# Shaping a minibinder to a Bacillales peptidase A2 domain-containing protein

The starting design is a 63-residue minibinder with two strands and two helices, set against a peptidase A2 domain-containing protein from Bacillales. The structures here are modelled, so every effect on binding is a prediction and none is a measurement.

Target sequence: MNVVDKMEKFDFATLEMNDEQKDFVSALKLITEGEECLAVEILKDLYCDSHDHSLRSGCAKILFELFFTKSEWKQLELLGLLDDQNIDQSNRLIARACSKSEQTLFSFLNDEICIPMTLSISGSPTIEVMINGSKKSFWLDTGAGMTVISNALVSDCNINIAKEEEIEAGNSTNQNFSADLAIIDSIVIQGLTIVNQPTLVLANDLLMIQNPKTEEIMKVDGIIGWDIIQHVFLEIDYGRKQVIIQKPQQKDNVGNNLFFCGYPILKVKGQNQVPLYFGLDTGANKTHFGQPLLSKIDDLKIVKIMILSGGFGDVKERELDSIERLIVYLNENQSISLHNVREMLTDLATFFKLDGVFGSDIAKNGRLVIDYTNRKFELVFN

Starting binder sequence: MRIFTPIVVIELLEGSDIERMKEIKEEILEYAKKNGLSIEVAFYKVREEKKKEGLSFKIFLEK

Computed backbone of the complex, before any changes:
């Protein structure tokens, strides 16, 4: 029995486990409860002391995901994780370059920031920010592990690039693209200032798409990812077409349905109170399911569909599963009902194997609220 | 690391098999190349031609 494989599937049963395996399960359970600081102490001890190579590899992957998202680059270096071959080379290269930089700092001049939001032609929330004094257009994307900018933004804003060979980023059709690394001196969103922000730099055509019918070009200058979003209170109001950003405040006992391990993850329920784990991707307009879901819920009506998927000079044919109707419960009083939920095109390269990824279709014309400081997610309808 | 940029997804609604899908794929690629078009626009143009032949399918822009 491989405890790492069980934990990738959220299988917390400890029958026939030794003490180190039970500690690993306890640490991952703490992560799902939003107690990652406690989990990290257990995982560090296991990583440093265990003779079980599979367990050490699991600890390495999780520790890396937890420290990387928080920009705690020095911790990765101190633990030797930047040299651990179980960790993706591109991510190690990024972390090593960033470990030489000053810390990212957040400053709020206003209690609340309210800004206009538009939707891209693919449904991504888009806001205006100031980059080194220039107005730029950015998607808000909880599904992006790191904030990114275009090469054009680099030129316009005189940003210094750290050329790092072999850094790659991938998309949902499993295409890989080279990337550079940059540190942005100043990002300003009205009364919020972010300094020393690490970003990936992508080719311009990766941040644009032509409308198939009108042929009009839509492009953005960058993508604000989870590396920033986790540090603010965020509300996306799809009905009023606005975004509210507030300085986060610690609150007592507000519940915890949101955690992070390589991706922001929501704890929801299926039929018969079956626990389900869905990623949150505000950049996606549609919800898709992951293969683990099929073994957790009975009575799903599944059909095969044929698709062509394309972009960036390539087209691929695929045969996929589609769920005719999917109902999940955010809490006792709220359900999310979705139709024609397609299988994900590619796996997320995260430790946990998710039951799916929610897109903005769950919010309709309501408000999507993310308060990571309190591990809380809400959908509010009127 | 994954960064999910926009893609074009075309879903065939009825009766297609993998071989027909491969034929349509090649038509889209050739149409784009011949006319100097993006894949996104070529998808739409080929879809409109196939619609005249009685094929029904949807085009999505996804992220």

The binder's first strand pairs with a target strand, with V8, I10 and L12 hydrogen bonding through their backbones to target G310, L308 and M306. Its two helices cover target L308 and V315, and the second also reaches target I209 to E215. The N-terminal loop runs past target G170, while the C-terminus lies near target I121 and D141. Each trial makes one change to the current lead, initially this design.

## The N-terminal loop and first helix

Trial 1 changes R to E at position 2. Predicted binding is on par with that of the current lead, so the change is set aside. Binder R2 rests on target G170 and hydrogen bonds to N174 and the backbone of N171. Glutamate gives up these contacts and lies against target L348. Since even a charge reversal is tolerated, the arginine's hydrogen bonds probably contribute little on balance.

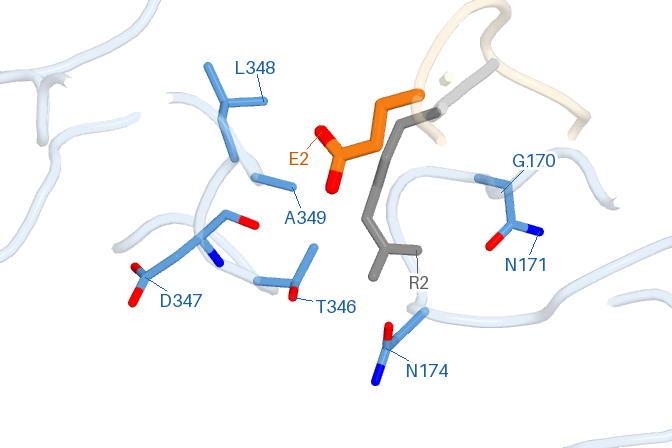
R to E at binder position 2 near target G170, N171, N174 and L348, with the old side chain gray, the new one orange and target residues blue. The close-ups each come from a single predicted structure, whose polar contacts are dashed; the discussion ignores those that don't recur across predictions.

Trial 2 changes M to I at position 21, in the first helix. The prediction is no change in affinity, and methionine stays. Binder M21 lies across target M306, I307 and L308, and the shorter, branched isoleucine keeps all but I307. Either side chain appears to give this hydrophobic patch adequate cover.

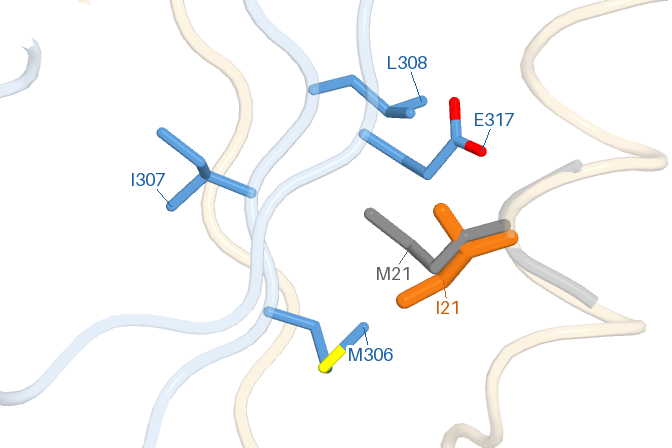
M to I at binder position 21, beside target M306, I307 and L308.

In trial 3 the binder is modified by I to V at position 3, and its computed affinity holds steady. Both residues touch target V148 and form a backbone hydrogen bond with G170. The methyl group that valine lacks seems dispensable, but removing it brings no advantage, so isoleucine remains.

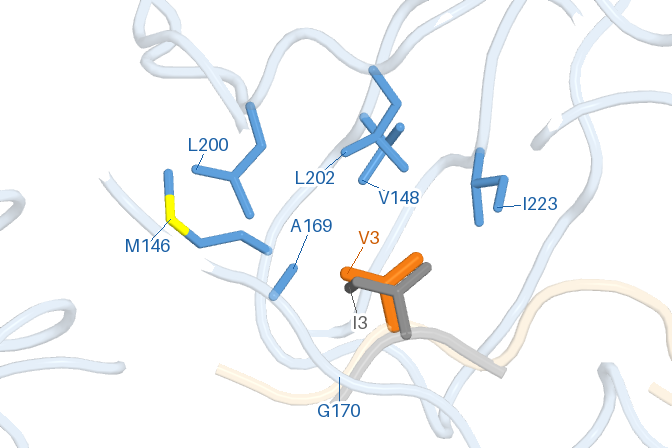
I to V at binder position 3, near target V148, G170 and L200.

## Around target P212 and the edge of the interface

Trial 4, L to F at position 61 in the second strand, is probably neutral for predicted binding. Binder L61 sits among target I121, S122, I209 and P212, with its backbone hydrogen bonded to N285. Phenylalanine keeps all these partners. The largely nonpolar site evidently has room for a ring without rewarding it, and leucine is retained.

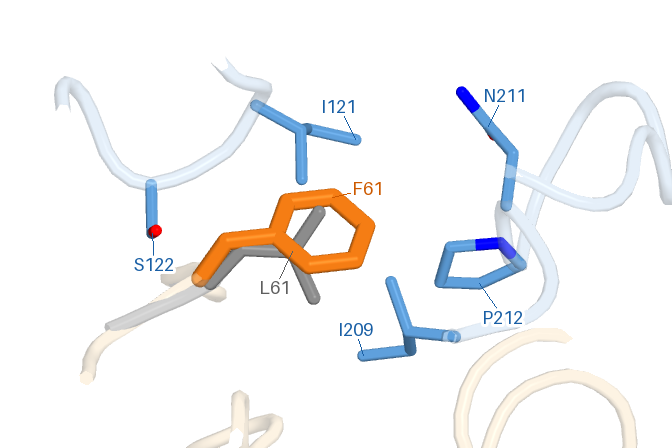
L to F at binder position 61, among target I121, S122, I209 and P212.

Trial 5 changes E to Q at position 40, in the second helix. The binder is expected to grip about as tightly as the current lead, which stands. Binder E40 leans on target I209 and P212, whereas glutamine only grazes Q210, P212 and G311. The glutamate has no salt bridge to the target, which may be why its charge can go at no clear cost.

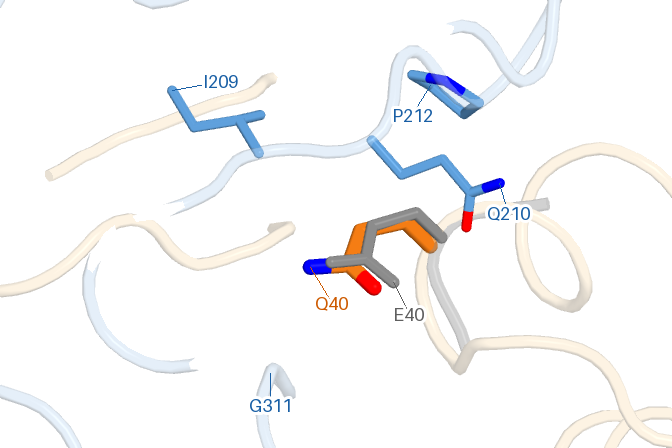
E to Q at binder position 40, near target I209, Q210, P212 and G311.

Trial 6, S to F at position 16, is probably indistinguishable from the current lead in modelled affinity and is not adopted. Both side chains at this loop position make only glancing contact with target M306. A large hydrophobic group presumably offers little when there is no surface for it to bury against.

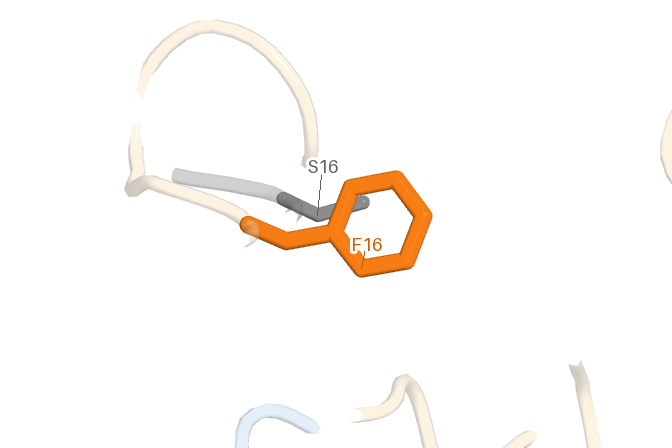
S to F at binder position 16, with no target residue close enough to be drawn.

Trial 7 changes L to A at position 61. Predicted binding is worse than that of the current lead, and the change is dropped. Alanine keeps target I121 and S122 and the backbone bond to N285, but no longer reaches I209 or P212. The likely cost is the space left unfilled on that side of the site.

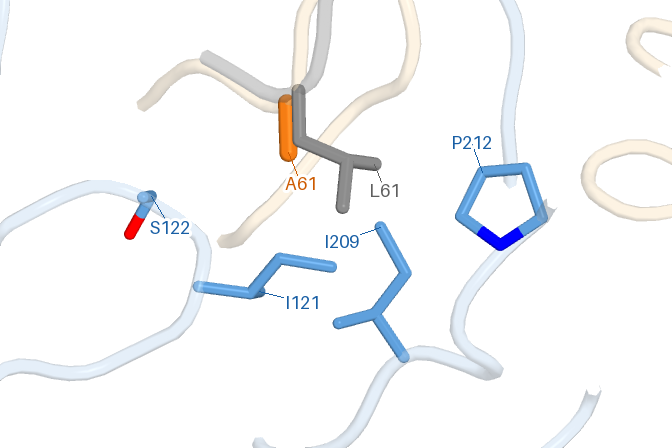
L to A at binder position 61, with target I121, S122, I209 and P212.

## The first helix at target E317

Trial 8 changes K to F at position 25. The predicted outcome is a loss of affinity, so lysine stays. Binder K25 lies against target V315 and forms a salt bridge with E317. Phenylalanine keeps V315 and adds L308, S309 and G310, but cannot pair with the acid. Binder K22 picks up a salt bridge to E317, while binder R2, T5 and E11 each lose a contact. The broader packing apparently fails to repay the lost lysine and these shifts elsewhere.

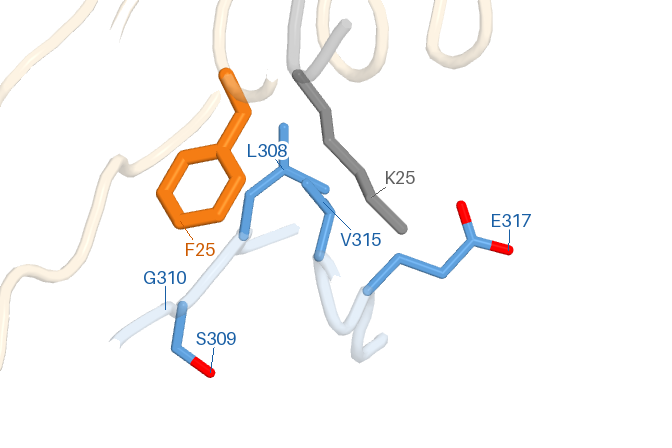
K to F at binder position 25, near target L308, G310, V315 and E317.

## The C-terminal strand and tail

In trial 9 the binder is modified by L to I at position 61, and its computed affinity rises. This design becomes the current lead. Isoleucine meets the same target residues as leucine, I121, S122, I209 and P212, and keeps the backbone bond to N285. Far along the chain, binder R2 gains contact with target L348. The local contacts do not explain the gain. One possibility is that isoleucine, branched at its beta carbon, suits the strand while still filling the space that alanine leaves empty.

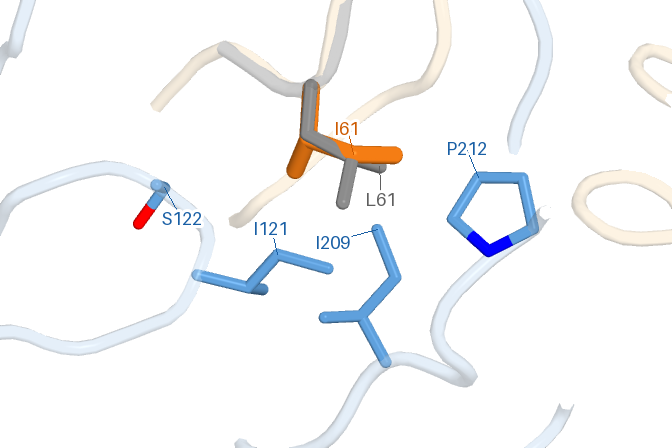
L to I at binder position 61, among target I121, S122, I209 and P212.

Trial 10, K to R at position 63, probably gives a better binder according to the prediction, and it is carried forward alongside I61. In the current lead, binder K63 forms salt bridges with target D141 and D281 and touches G283 and A284. Arginine preserves all of this, adding contact with W139 and a hydrogen bond to the backbone of G283. Its broad, flat guanidinium group can donate hydrogen bonds in several directions, which plausibly suits a site with two acids and a nearby carbonyl.

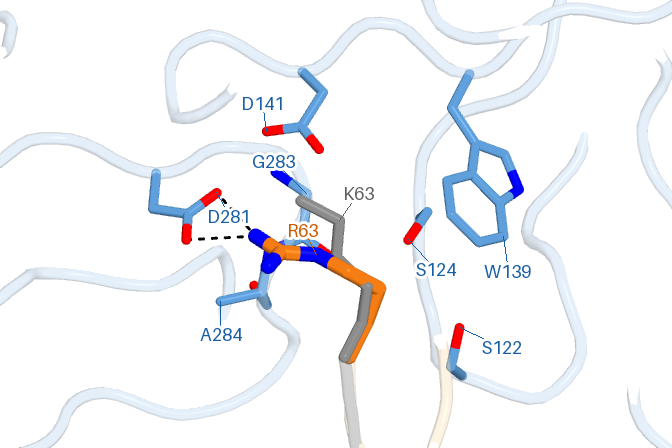
K to R at binder position 63, near target W139, D141, D281 and G283.

## Along the target strand around G310

Trial 11 changes I to Q at position 39, in the second helix. The binder is then expected to grip more loosely than the current lead, so isoleucine is kept. Binder I39 fits against target G310, G313 and V315, while glutamine merely brushes the stretch from G311 to V315. Glycines leave the backbone exposed, and a compact nonpolar side chain probably covers it better than a flexible amide that finds no hydrogen bond there.

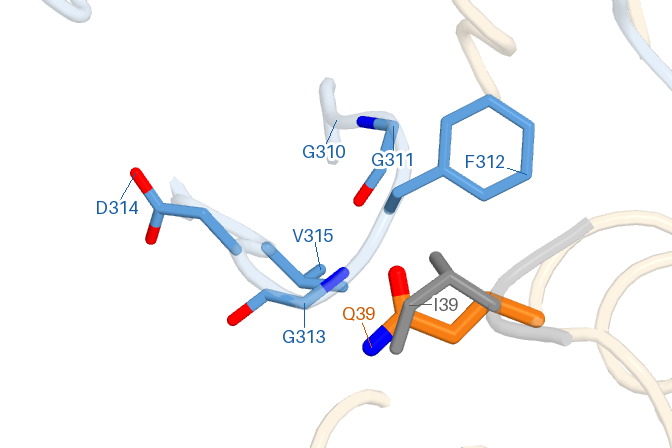
I to Q at binder position 39, beside the target stretch from G310 to V315.

Trial 12, V to T at position 8 in the first strand, probably loosens modelled binding and is discarded. Threonine keeps the backbone hydrogen bond to target G310 but loses valine's packing against that residue, and binder F4 loses contact with target T346. The two side chains are nearly the same shape, so the likely problem is a hydroxyl replacing a methyl in nonpolar surroundings.

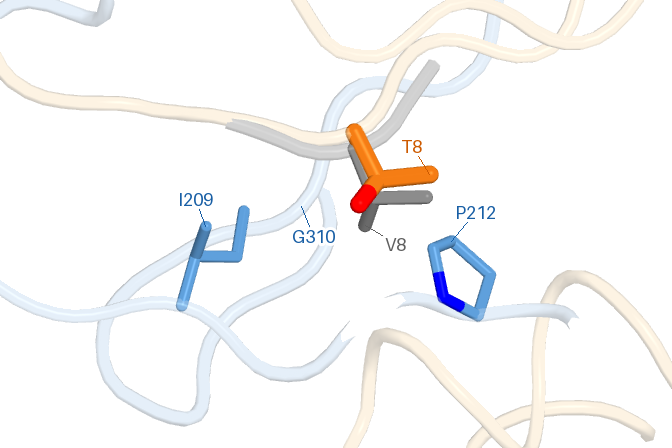
V to T at binder position 8, near target I209, P212 and G310.

Trial 13 changes F to M at position 43, in the second helix. Predicted binding is far better than that of the current lead, and the change is kept. Binder F43 touches target L308, S309, G310 and V315, while methionine touches only L308 and G310. Elsewhere, binder V8 shifts from target G310 to P212, binder P6 gains target S122, and binder K25 lies more closely against target E317. Binder R2 and T5 each lose a contact. These changes do not readily explain so large a gain, though a slim, flexible side chain may let the binder settle in a way the rigid ring prevents.

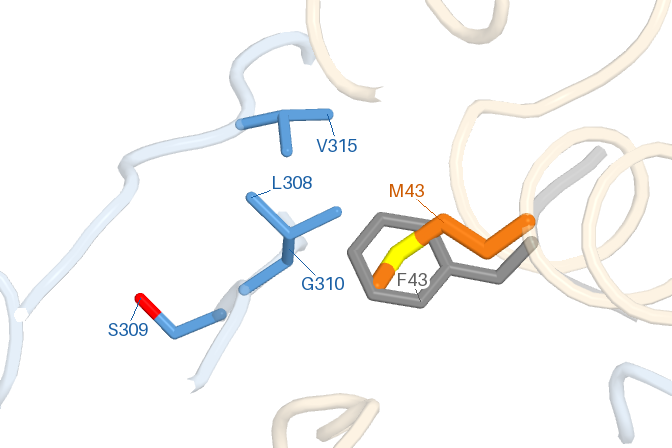
F to M at binder position 43, near target L308, S309, G310 and V315.

## What the target wants from a binder

The best design carries three changes: L to I at position 61, K to R at position 63 and F to M at position 43. It is predicted to bind far better than the starting design, and its interface is modelled with confidence.

Final binder sequence: MRIFTPIVVIELLEGSDIERMKEIKEEILEYAKKNGLSIEVAMYKVREEKKKEGLSFKIFIER

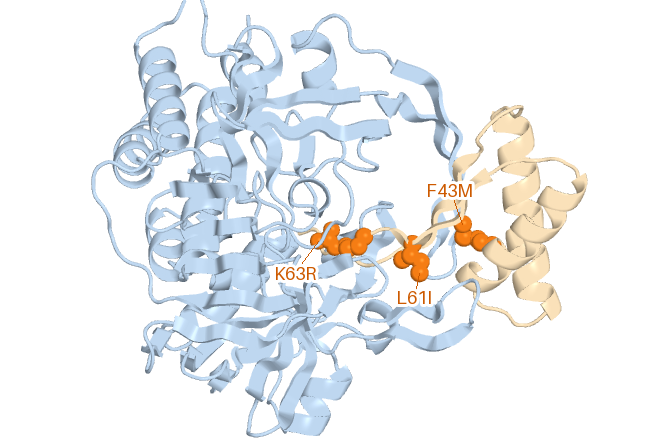
The final complex, with the target pale blue, the binder pale orange and the side chains that differ from the start shown as orange spheres.

The predicted interface is built on backbone pairing between binder positions 8, 10 and 12 and the target strand from M306 to G310. Around it, the predictions favor nonpolar side chains of suitable shape: valine at binder position 8, isoleucine at 39 and, most strongly, methionine over phenylalanine at 43. Position 61 appears to need enough bulk to reach from target I121 to P212, with isoleucine the best of those tried. Target acids favor positive partners, with binder K25 facing E317 and binder R63 engaging D141 and D281.

Binder positions 2, 3, 16, 21 and 40 tolerate the one substitution tried at each. The predictions argue against polar replacements at 8 and 39, shrinking 61 to alanine, and trading the lysine at 25 for a ring. As positions 25 and 43 both suggest, touching more of the target does not by itself improve predicted binding.